# Antibody edits against a KTSC domain-containing protein

The target is a KTSC domain-containing protein from Nakamurella panacisegetis.

Target sequence (residues cited without a prefix): MLPAMQRHRVVSTTVASVGYDDRTAVLQIEFVQGQVYEYFMVPASVFHGLMKAASPGRFFGEFIRDKFRFRAL

Starting antibody Fv (heavy chain H:, light chain L:, each numbered sequentially): VH: EVQLQQSGPGLVKPSQTLSLTCAISGDSISKDLTTWNWIRQSPSRGLEWLGRTYYLGVWFNDYAVSVKSRITINPDTSKNQFSLQLNSVTPEDTAVYYCARIHFQTTPPNPWKVPEVWGQGTMVTVSS VL: QAVVTQPASVSGSPGQSITISCTGTSSDIGDYDYVSWYQQHPGKAPKLIIYEVSERPSGISYRFSGSKSGNTASLTISGLQAEDEANYYCSSKGKERSFGGGTKVTVL

Backbone model:
């Protein structure tokens, strides 16, 4: 069963869609291969940075991947 | 035009703290999607990334595992500069130290492609 | 530790094309576009010449191009010139940014 969080598609060779819940500070990222990961305790400003980055895939690797705890969905 | 000017002593005794400063002109240290990095280079270890500081609504730091217990990188917004402090140095810390600005473009992208700017380098020798 | 591997040296004659390889793992190179290339002349700071695998910063000659295939990134220098004689480093970002050991390019 997919999570209830709404995700929005982005233009990237790596990231397919991104969702964020301000109340819980949870960031969901769907990758183009189909995997979905949930990242915890992510500040809203990091989510906003991801959404305005020219390369969401590079932003993910630089600022998110190794910085926040996560789980696979 | 963004420029980085490094300063600090070139000779440090073992067990002391190495302290360097990187002054920024032509840009703000709080610039979005921009990281402020320290890298060093020695003949024996090559190029090594040491860490960075950056502002994404709050300040973040990332440090290389090899120096994480000894390193501090601090922004100074009032002086528009950032520092490197490396504690308990040994001769293995002898290197040329560089500061570097790494900028990540936003949408819509700026037509100027200046993703990185490096400082001039500071040779630091750790010797008794 | 160097996570990515480069040849120690590559040589070519003026006007030729040469290629420098940078090999890592899928998490360093294959799955992501984090590869950068730097040129360094003696006594100078490294200079970024390629980022995001294949992008050239403003002011970098079109003679420099980058690509990747599988877990290997490549820097190609076409129309080799004497001033291209330098050390060249790749970098990638696994958990941390790391640099290859460097490749000395000699122009014969």
């Amino acid at each position: 069963m997919l999570p209830a969080m709404q995700r929005h598609r982005v233009v990237s060779t790596t990231v397919a869609s991104v969702g964020y819940d301000d109340r819980t500070a949870v960031l969901q990222i769907e990758f183009v291969q189909g995997q979905v990961y949930e990242y915890f305790m992510v500040p809203a400003s990091v989510f906003h940075g991801l959404m305005k980055a020219a390369s969401p895939g590079r932003f993910f690797g630089e600022f998110i991947r190794d910085k926040f705890r996560f789980r696979a969905l | 035009e963004v420029q980085l000017q490094q300063s600090g002593p070139g000779l440090v005794k073992p067990s002391q703290t190495l302290s360097l400063t990187c002054a920024i002109s032509g840009d703000s240290i709080s610039k979005d999607l921009t990281t402020w990095n320290w890298i060093r280079q020695s003949p024996s270890r090559g190029l090594e990334w040491l860490g960075r500081t950056y502002y994404l609504g709050v300040w973040f730091n990332d440090y290389a595992v090899s120096v994480k217990s000894r390193i501090t990188i601090n922004p100074d917004t009032s002086k528009n500069q950032f520092s490197l402090q490396l504690n308990s140095v040994t001769p293995e810390d002898t290197a040329v130290y560089y500061c570097a600005r790494i900028h990540f473009q936003t949408t819509p992208p700026n037509p100027w492609k200046v993703p990185e700017v490096w400082g001039q380098g500071t040779m630091v020798t750790v010797s008794s | 530790q160097a996570v990515v591997t480069q040849p120690a040296s590559v040589s070519g004659s003026p006007g030729q094309s040469i290629t420098i390889s940078c090999t890592g793992t899928s998490s360093d190179i294959g799955d992501y576009d984090y590869v950068s290339w730097y040129q360094q002349h003696p006594g100078k700071a490294p200079k970024l010449i390629i980022y995001e695998v294949s992008e050239r910063p403003s002011g970098i000659s079109y003679r420099f191009s980058g690509s990747k295939s599988g877990n290997t990134a490549s820097l190609t220098i076409s129309g080799l010139q004497a001033e291209d004689e330098a050390n060249y480093y790749c970098s990638s970002k696994g958990k941390e940014r790391s640099f290859g050991g460097g490749t000395k390019v000699t122009v014969l």

All structures and binding effects here are computed, and only experiments could confirm them.

## Candidate 1

How do H:Asn61Phe, H:Thr107Ala and L:Tyr34Arg together look for binding?

Prediction: Very poor; binding deteriorates sharply. In the starting design, the backbones of H:Asn61 and H:Thr107 hydrogen-bond to Lys67 and Lys52, while L:Tyr34 bonds to the backbone at Gly57 and Gly61 and rests against Arg58. The variant cannot be placed reliably. An arginine beside Arg58 might be repelled, but no edit is tested alone.

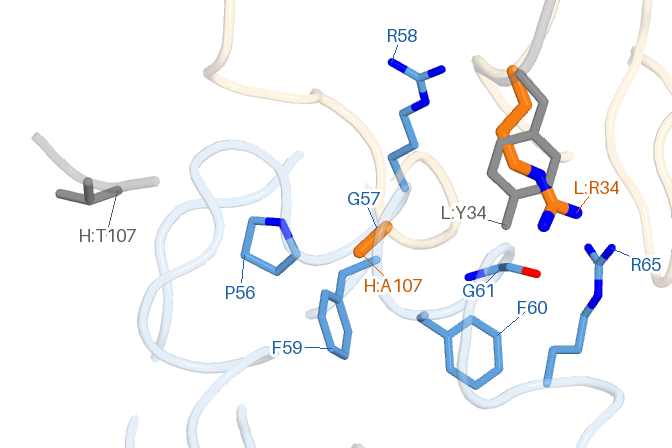
L:Tyr34Arg and H:Thr107Ala overlaid on the earlier pose near Gly57, Arg58 and Gly61, with old side chains gray, new ones orange and target residues blue. Throughout, dashed lines are the polar contacts of just the one model drawn; the text goes by what most predictions agree on, which may be fewer bonds.

## Candidate 2

Is the variant with L:Tyr34Asp, L:Tyr51Asn and L:Arg97Lys predicted to bind more strongly?

Prediction: No, it appears comparable, and the starting design stays. None of the new residues keeps a lasting hold on the target. L:Tyr34's hydrogen bonds, L:Tyr51's light touch on Arg58 and L:Arg97's salt bridge to Glu62 all disappear, suggesting that they are dispensable or offset elsewhere.

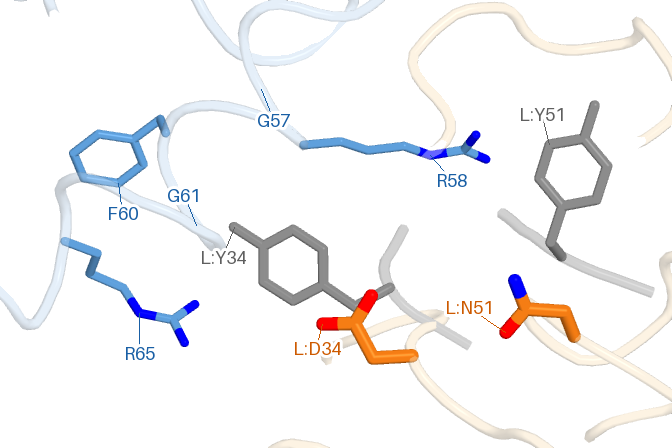
L:Tyr34Asp and L:Tyr51Asn near Gly57, Arg58 and Gly61.

## Candidate 3

How would binding shift if the binder took on H:Leu33Tyr?

Prediction: It would likely weaken. In CDR-H1, leucine nestles against Ala53 and Phe59. Tyrosine keeps Phe59 but trades Ala53 for Gly49, and the salt bridges from H:Asp32 to Lys52 and L:Lys93 to Asp66 are lost. The larger ring may push the partners out of alignment.

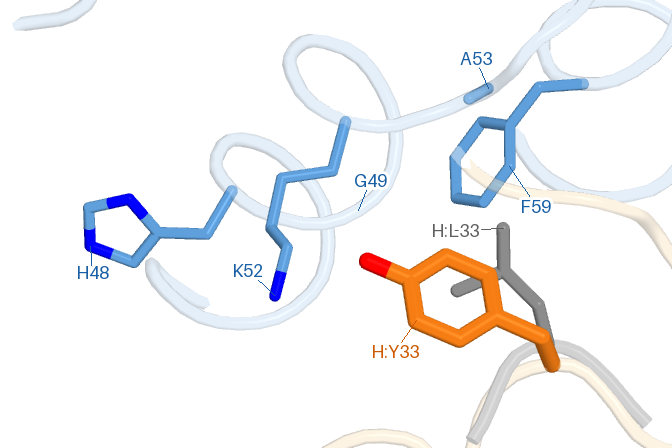
H:Leu33Tyr near Gly49, Ala53 and Phe59.

## Candidate 4

Does H:Leu56Thr rate as positive, negative or null for affinity?

Prediction: Strongly negative, most likely. This CDR-H2 leucine lies against Phe59 and Phe63, and its backbone hydrogen-bonds to Ser45. The variant has no dependable binding pose. Threonine is probably too short and polar to cover these aromatic rings.

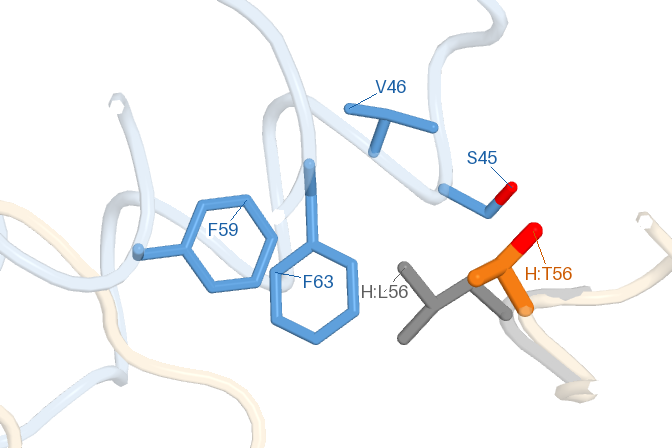
H:Leu56Thr overlaid on the earlier pose near Ser45, Phe59 and Phe63.

## Candidate 5

If the running best acquires H:Thr106Asp, which direction would binding move?

Prediction: Upward, most likely, making this the new running best. The CDR-H3 threonine leans on Lys52. Aspartate instead sits against Ala53 and Ala54 and hydrogen-bonds to the backbone of Ala54 and Ser55. A carboxylate suits exposed backbone NH groups, so it plausibly anchors this target loop, despite the loss of H:Gln105's bond to Ala54. H:Val58 and H:Phe60 also gain contact with Pro43.

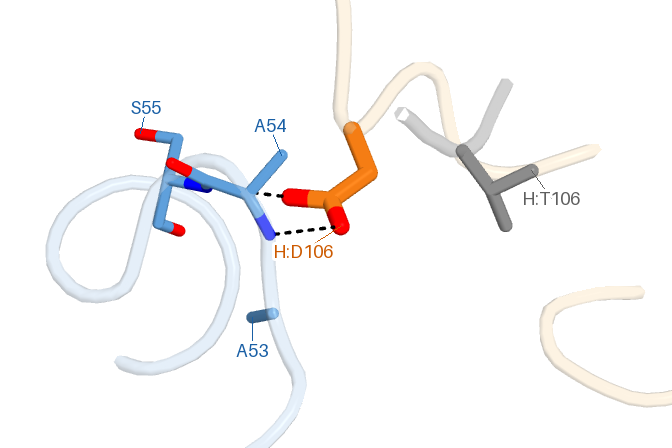
H:Thr106Asp near Ala53, Ala54 and Ser55, with the old binder overlaid on the new pose.

## Candidate 6

How do H:Phe60Leu, H:Gln105Glu and L:Arg97Met together look for binding?

Prediction: Very poor; binding falls steeply. H:Phe60 in CDR-H2 touches Pro43, Val46, Lys67 and Phe68, whereas leucine only grazes Val46 and Lys67. Glutamate at H:105 loses a backbone hydrogen bond to Arg58. Position L:97 is disengaged before and after. Any of these edits could contribute.

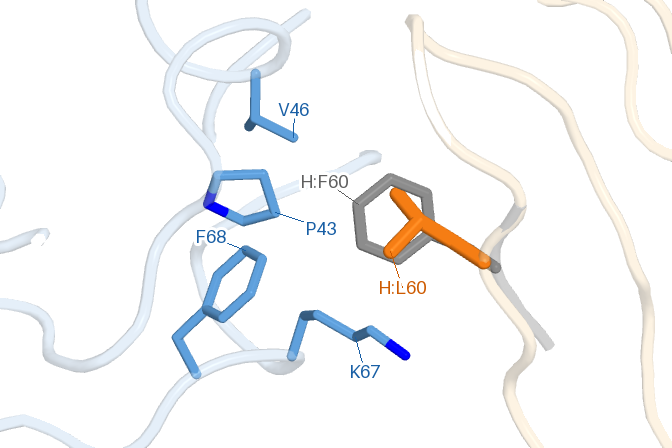
H:Phe60Leu near Pro43, Val46, Lys67 and Phe68.

## Candidate 7

Is the variant with H:Phe60Leu, H:Pro115Ser and L:Glu55Lys predicted to bind more strongly?

Prediction: Yes, it appears to, and all three edits carry forward. H:Leu60 retains only Lys67, H:Ser115 makes no lasting contact, and L:Lys55 brings a positive charge near Arg58, so the edited residues' contacts do not explain the gain. Elsewhere, H:Leu33 and H:Thr35 settle against Phe63 and H:Pro108 meets Ala54, which may help. Leucine at H:60 is therefore unlikely to be the sole cause of candidate 6's decline.

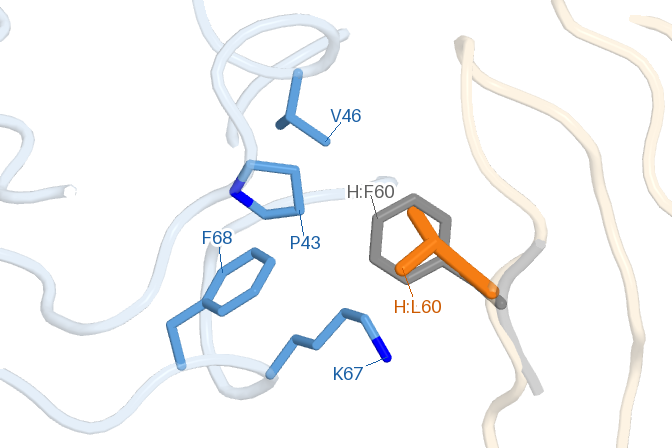
H:Phe60Leu beside Pro43, Val46, Lys67 and Phe68.

## Candidate 8

How would binding shift if the binder took on H:Phe104Tyr?

Prediction: It would likely weaken greatly. This CDR-H3 phenylalanine presses against Glu62 and Phe63 on a target helix. With tyrosine, no reliable pose emerges. The only addition is a hydroxyl, which may be buried without a hydrogen-bonding partner.

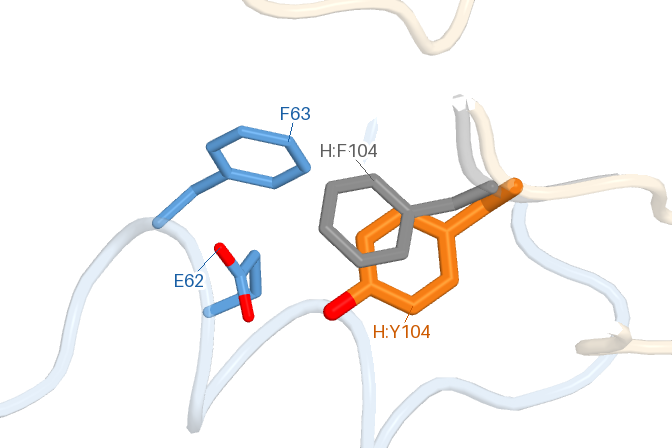
H:Phe104Tyr overlaid on the earlier pose near Glu62 and Phe63.

## Candidate 9

Does H:Trp112Leu rate as positive, negative or null for affinity?

Prediction: Heavily negative, most likely. The CDR-H3 tryptophan spans Arg58, Phe59, Glu62 and Phe63, while leucine reaches only Arg58. H:Asp106 also loses its bond to Ser55. Hydrophobicity alone seems insufficient where a broad ring covers the helix face.

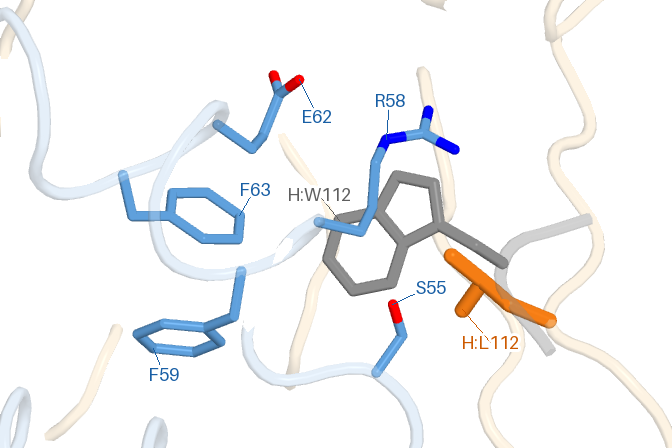
H:Trp112Leu near Arg58, Phe59, Glu62 and Phe63.

## Candidate 10

If the running best acquires H:Tyr54Gly, H:Leu60Trp and L:Lys93Tyr, which direction would binding move?

Prediction: Far downward, most likely. Beforehand, H:Tyr54 rests on Phe63, H:Leu60 touches Lys67, and L:Lys93's backbone bonds to Arg65. The variant's placement is uncertain. Glycine removes a ring from Phe63, though the two bulky additions could also be responsible.

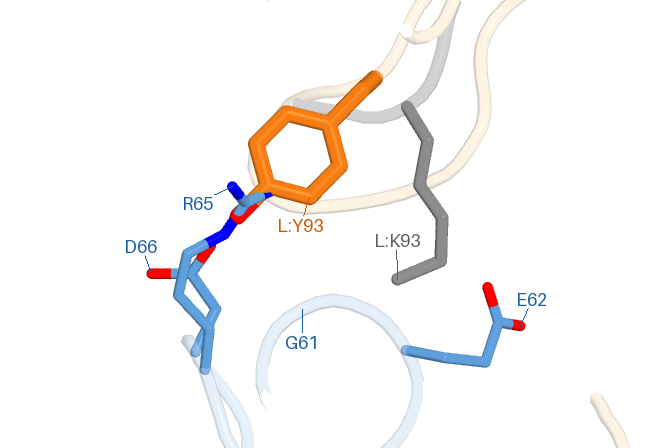
L:Lys93Tyr overlaid on the earlier pose near Glu62, Arg65 and Asp66.

## Candidate 11

How do H:Asp106Tyr, L:Tyr34Phe and L:Lys93Tyr together look for binding?

Prediction: Very poor; binding drops markedly. The edits replace the aspartate holding Ala54 and Ser55, along with light-chain residues that contact Arg65. No trustworthy pose remains. Losing the carboxylate is a plausible cause, but L:Lys93Tyr also appears in candidate 10 and may share the blame.

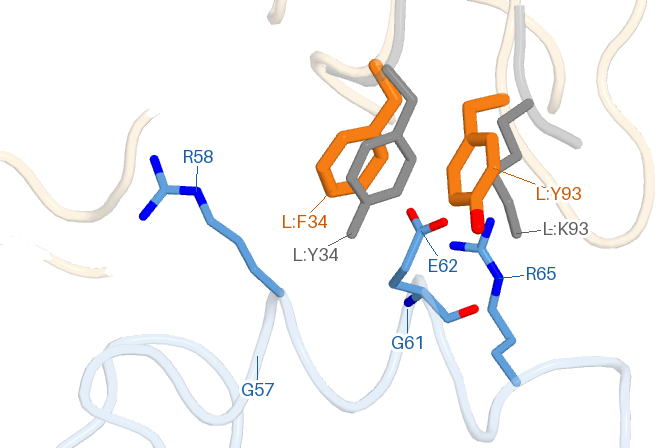
L:Lys93Tyr and L:Tyr34Phe overlaid on the earlier pose near Gly61, Glu62 and Arg65.

## Candidate 12

Is the L:Asp28Asn variant predicted to bind more strongly?

Prediction: No, it appears much the same, and the edit is not kept. Neither residue at this CDR-L1 position engages the target consistently, which probably explains why removing the charge matters little.

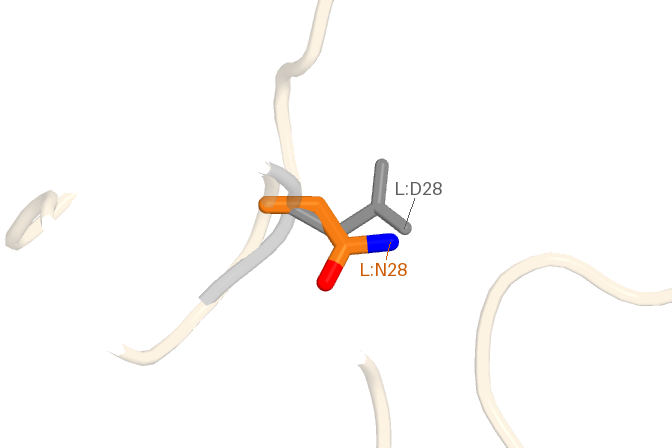
L:Asp28Asn, with no target residue close enough to draw.

## Candidate 13

How would binding shift if the binder took on H:Arg52Met, H:Phe104Trp and L:Lys55Asp?

Prediction: It would likely weaken substantially. H:Arg52 in CDR-H2 forms a salt bridge with Glu62 and bonds to its backbone; methionine does neither and merely brushes Lys67. H:Trp104 keeps the contacts with Glu62 and Phe63, and L:Asp55 forms no steady pair with Arg58. The missing arginine is a reasonable suspect, although the larger ring may also fit poorly.

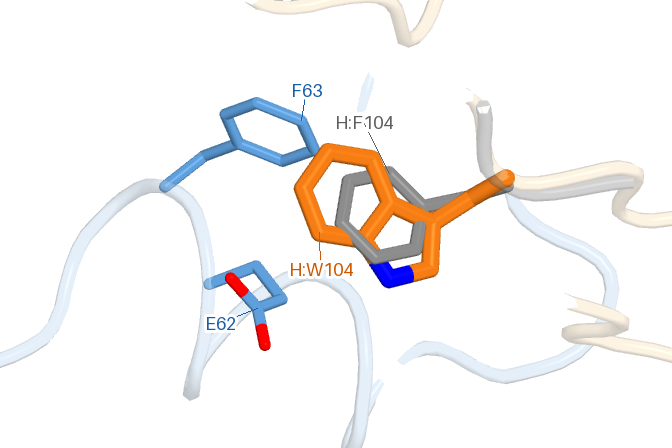
H:Phe104Trp near Glu62 and Phe63.

## Candidate 14

Does H:Arg52Tyr rate as positive, negative or null for affinity?

Prediction: Negative, most likely. Tyrosine preserves the hydrogen bond to Glu62's backbone and adds one to Lys67, but cannot form the salt bridge. H:Leu60 and H:Asn61 also let go of Lys67. Since this edit comes alone, it suggests that the positive charge facing Glu62 matters.

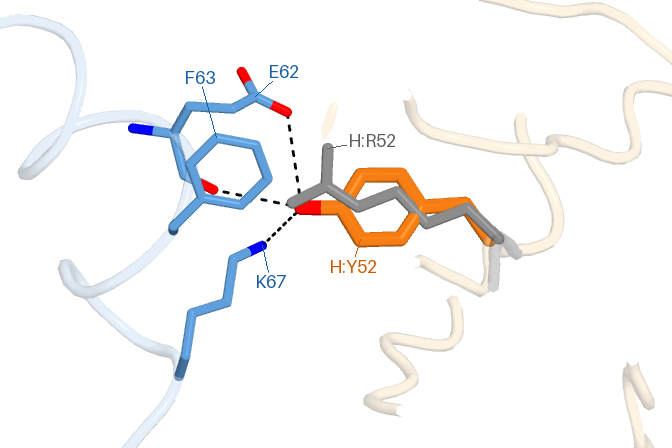
H:Arg52Tyr near Glu62, Phe63 and Lys67.

## Candidate 15

If the running best acquires H:Gly57Gln, H:Val58Leu and H:Trp112Asp, which direction would binding move?

Prediction: Steeply downward, most likely. H:Gln57 meets Ser45 more fully than glycine does, while H:Leu58 loosens the contact with Pro43. H:Asp112 gains a salt bridge and a backbone hydrogen bond to Arg58 but abandons Phe59, Glu62 and Phe63. As in candidate 9, losing tryptophan's coverage may be costly, though the effect is not isolated here.

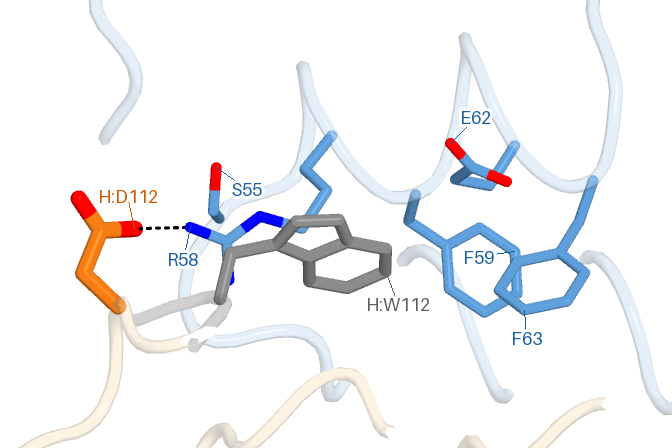
H:Trp112Asp near Arg58, Phe59, Glu62 and Phe63.

## Candidate 16

How do H:Tyr54Gln, H:Val58His and H:Asp106Leu together look for binding?

Prediction: Very poor; binding declines severely. The original residues hold Phe63, Pro43 and the Ala54–Ser55 backbone, respectively, and the variant cannot be positioned with confidence. Polar groups now replace hydrophobic contacts, and leucine's side chain cannot accept hydrogen bonds. Each mismatch could contribute.

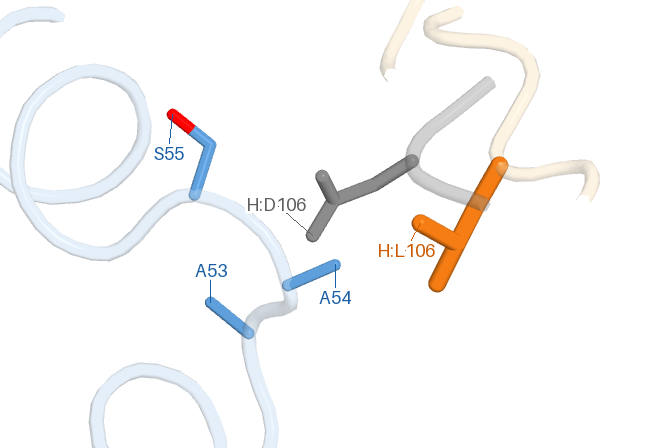
H:Asp106Leu overlaid on the earlier pose near Ala53, Ala54 and Ser55.

## Candidate 17

Is the H:Gly57Phe variant predicted to bind more strongly?

Prediction: No, it appears to bind far more weakly. The CDR-H2 glycine only skims Ser45, while phenylalanine reaches Ser45, His48 and Lys52. However, H:Leu56 leaves Phe63, H:Val58 leaves Pro43 and H:Leu60 leaves Lys67. The ring may displace the loop, or the backbone may need glycine's flexibility.

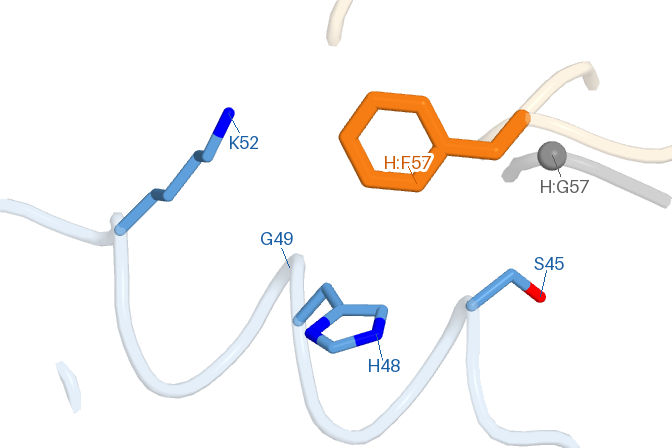
H:Gly57Phe near Ser45, His48 and Lys52.

## What this target wants from a binder

The best design overall is candidate 7, which carries H:Thr106Asp, H:Phe60Leu, H:Pro115Ser and L:Glu55Lys. It has a confidently modelled interface and is predicted to bind far better than the start.

Final sequence: VH: EVQLQQSGPGLVKPSQTLSLTCAISGDSISKDLTTWNWIRQSPSRGLEWLGRTYYLGVWLNDYAVSVKSRITINPDTSKNQFSLQLNSVTPEDTAVYYCARIHFQDTPPNPWKVSEVWGQGTMVTVSS VL: QAVVTQPASVSGSPGQSITISCTGTSSDIGDYDYVSWYQQHPGKAPKLIIYEVSKRPSGISYRFSGSKSGNTASLTISGLQAEDEANYYCSSKGKERSFGGGTKVTVL

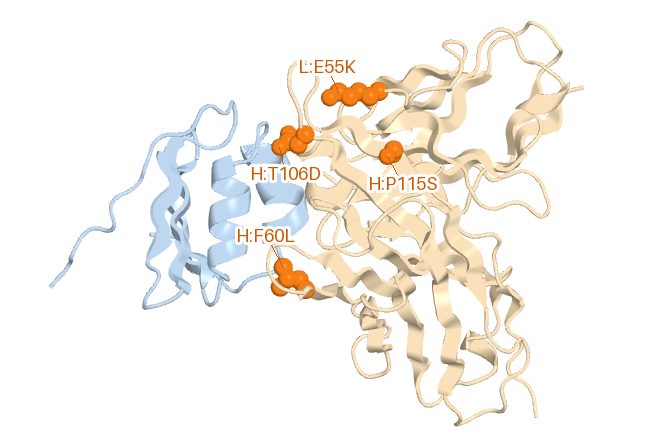
The whole final complex, with the target pale blue, the binder pale orange and side chains that differ from the start as orange spheres.

The predictions favor close hydrophobic coverage of the target helix bearing Phe59 and Phe63. Single edits support leucine at H:33 and H:56, phenylalanine at H:104 and tryptophan at H:112. H:Tyr54 also touches Phe63, but is only changed alongside other residues.

Around that patch, they favor aspartate at H:106 for the Ala54–Ser55 backbone, arginine at H:52 for Glu62, and glycine over a bulky ring at H:57. Untested individually, H:Asp62 pairs with Lys67, L:Glu52 pairs with Arg58, and the backbone of L:Lys93 and L:Gly94 holds Arg65. L:28 appears more forgiving, as do L:34, L:51 and L:97 in one combination.

The predictions argue against shrinking H:Leu56 or H:Trp112, putting tyrosine at H:33 or H:104, removing the charge at H:52, and adding bulk that gains new contacts at the expense of established ones.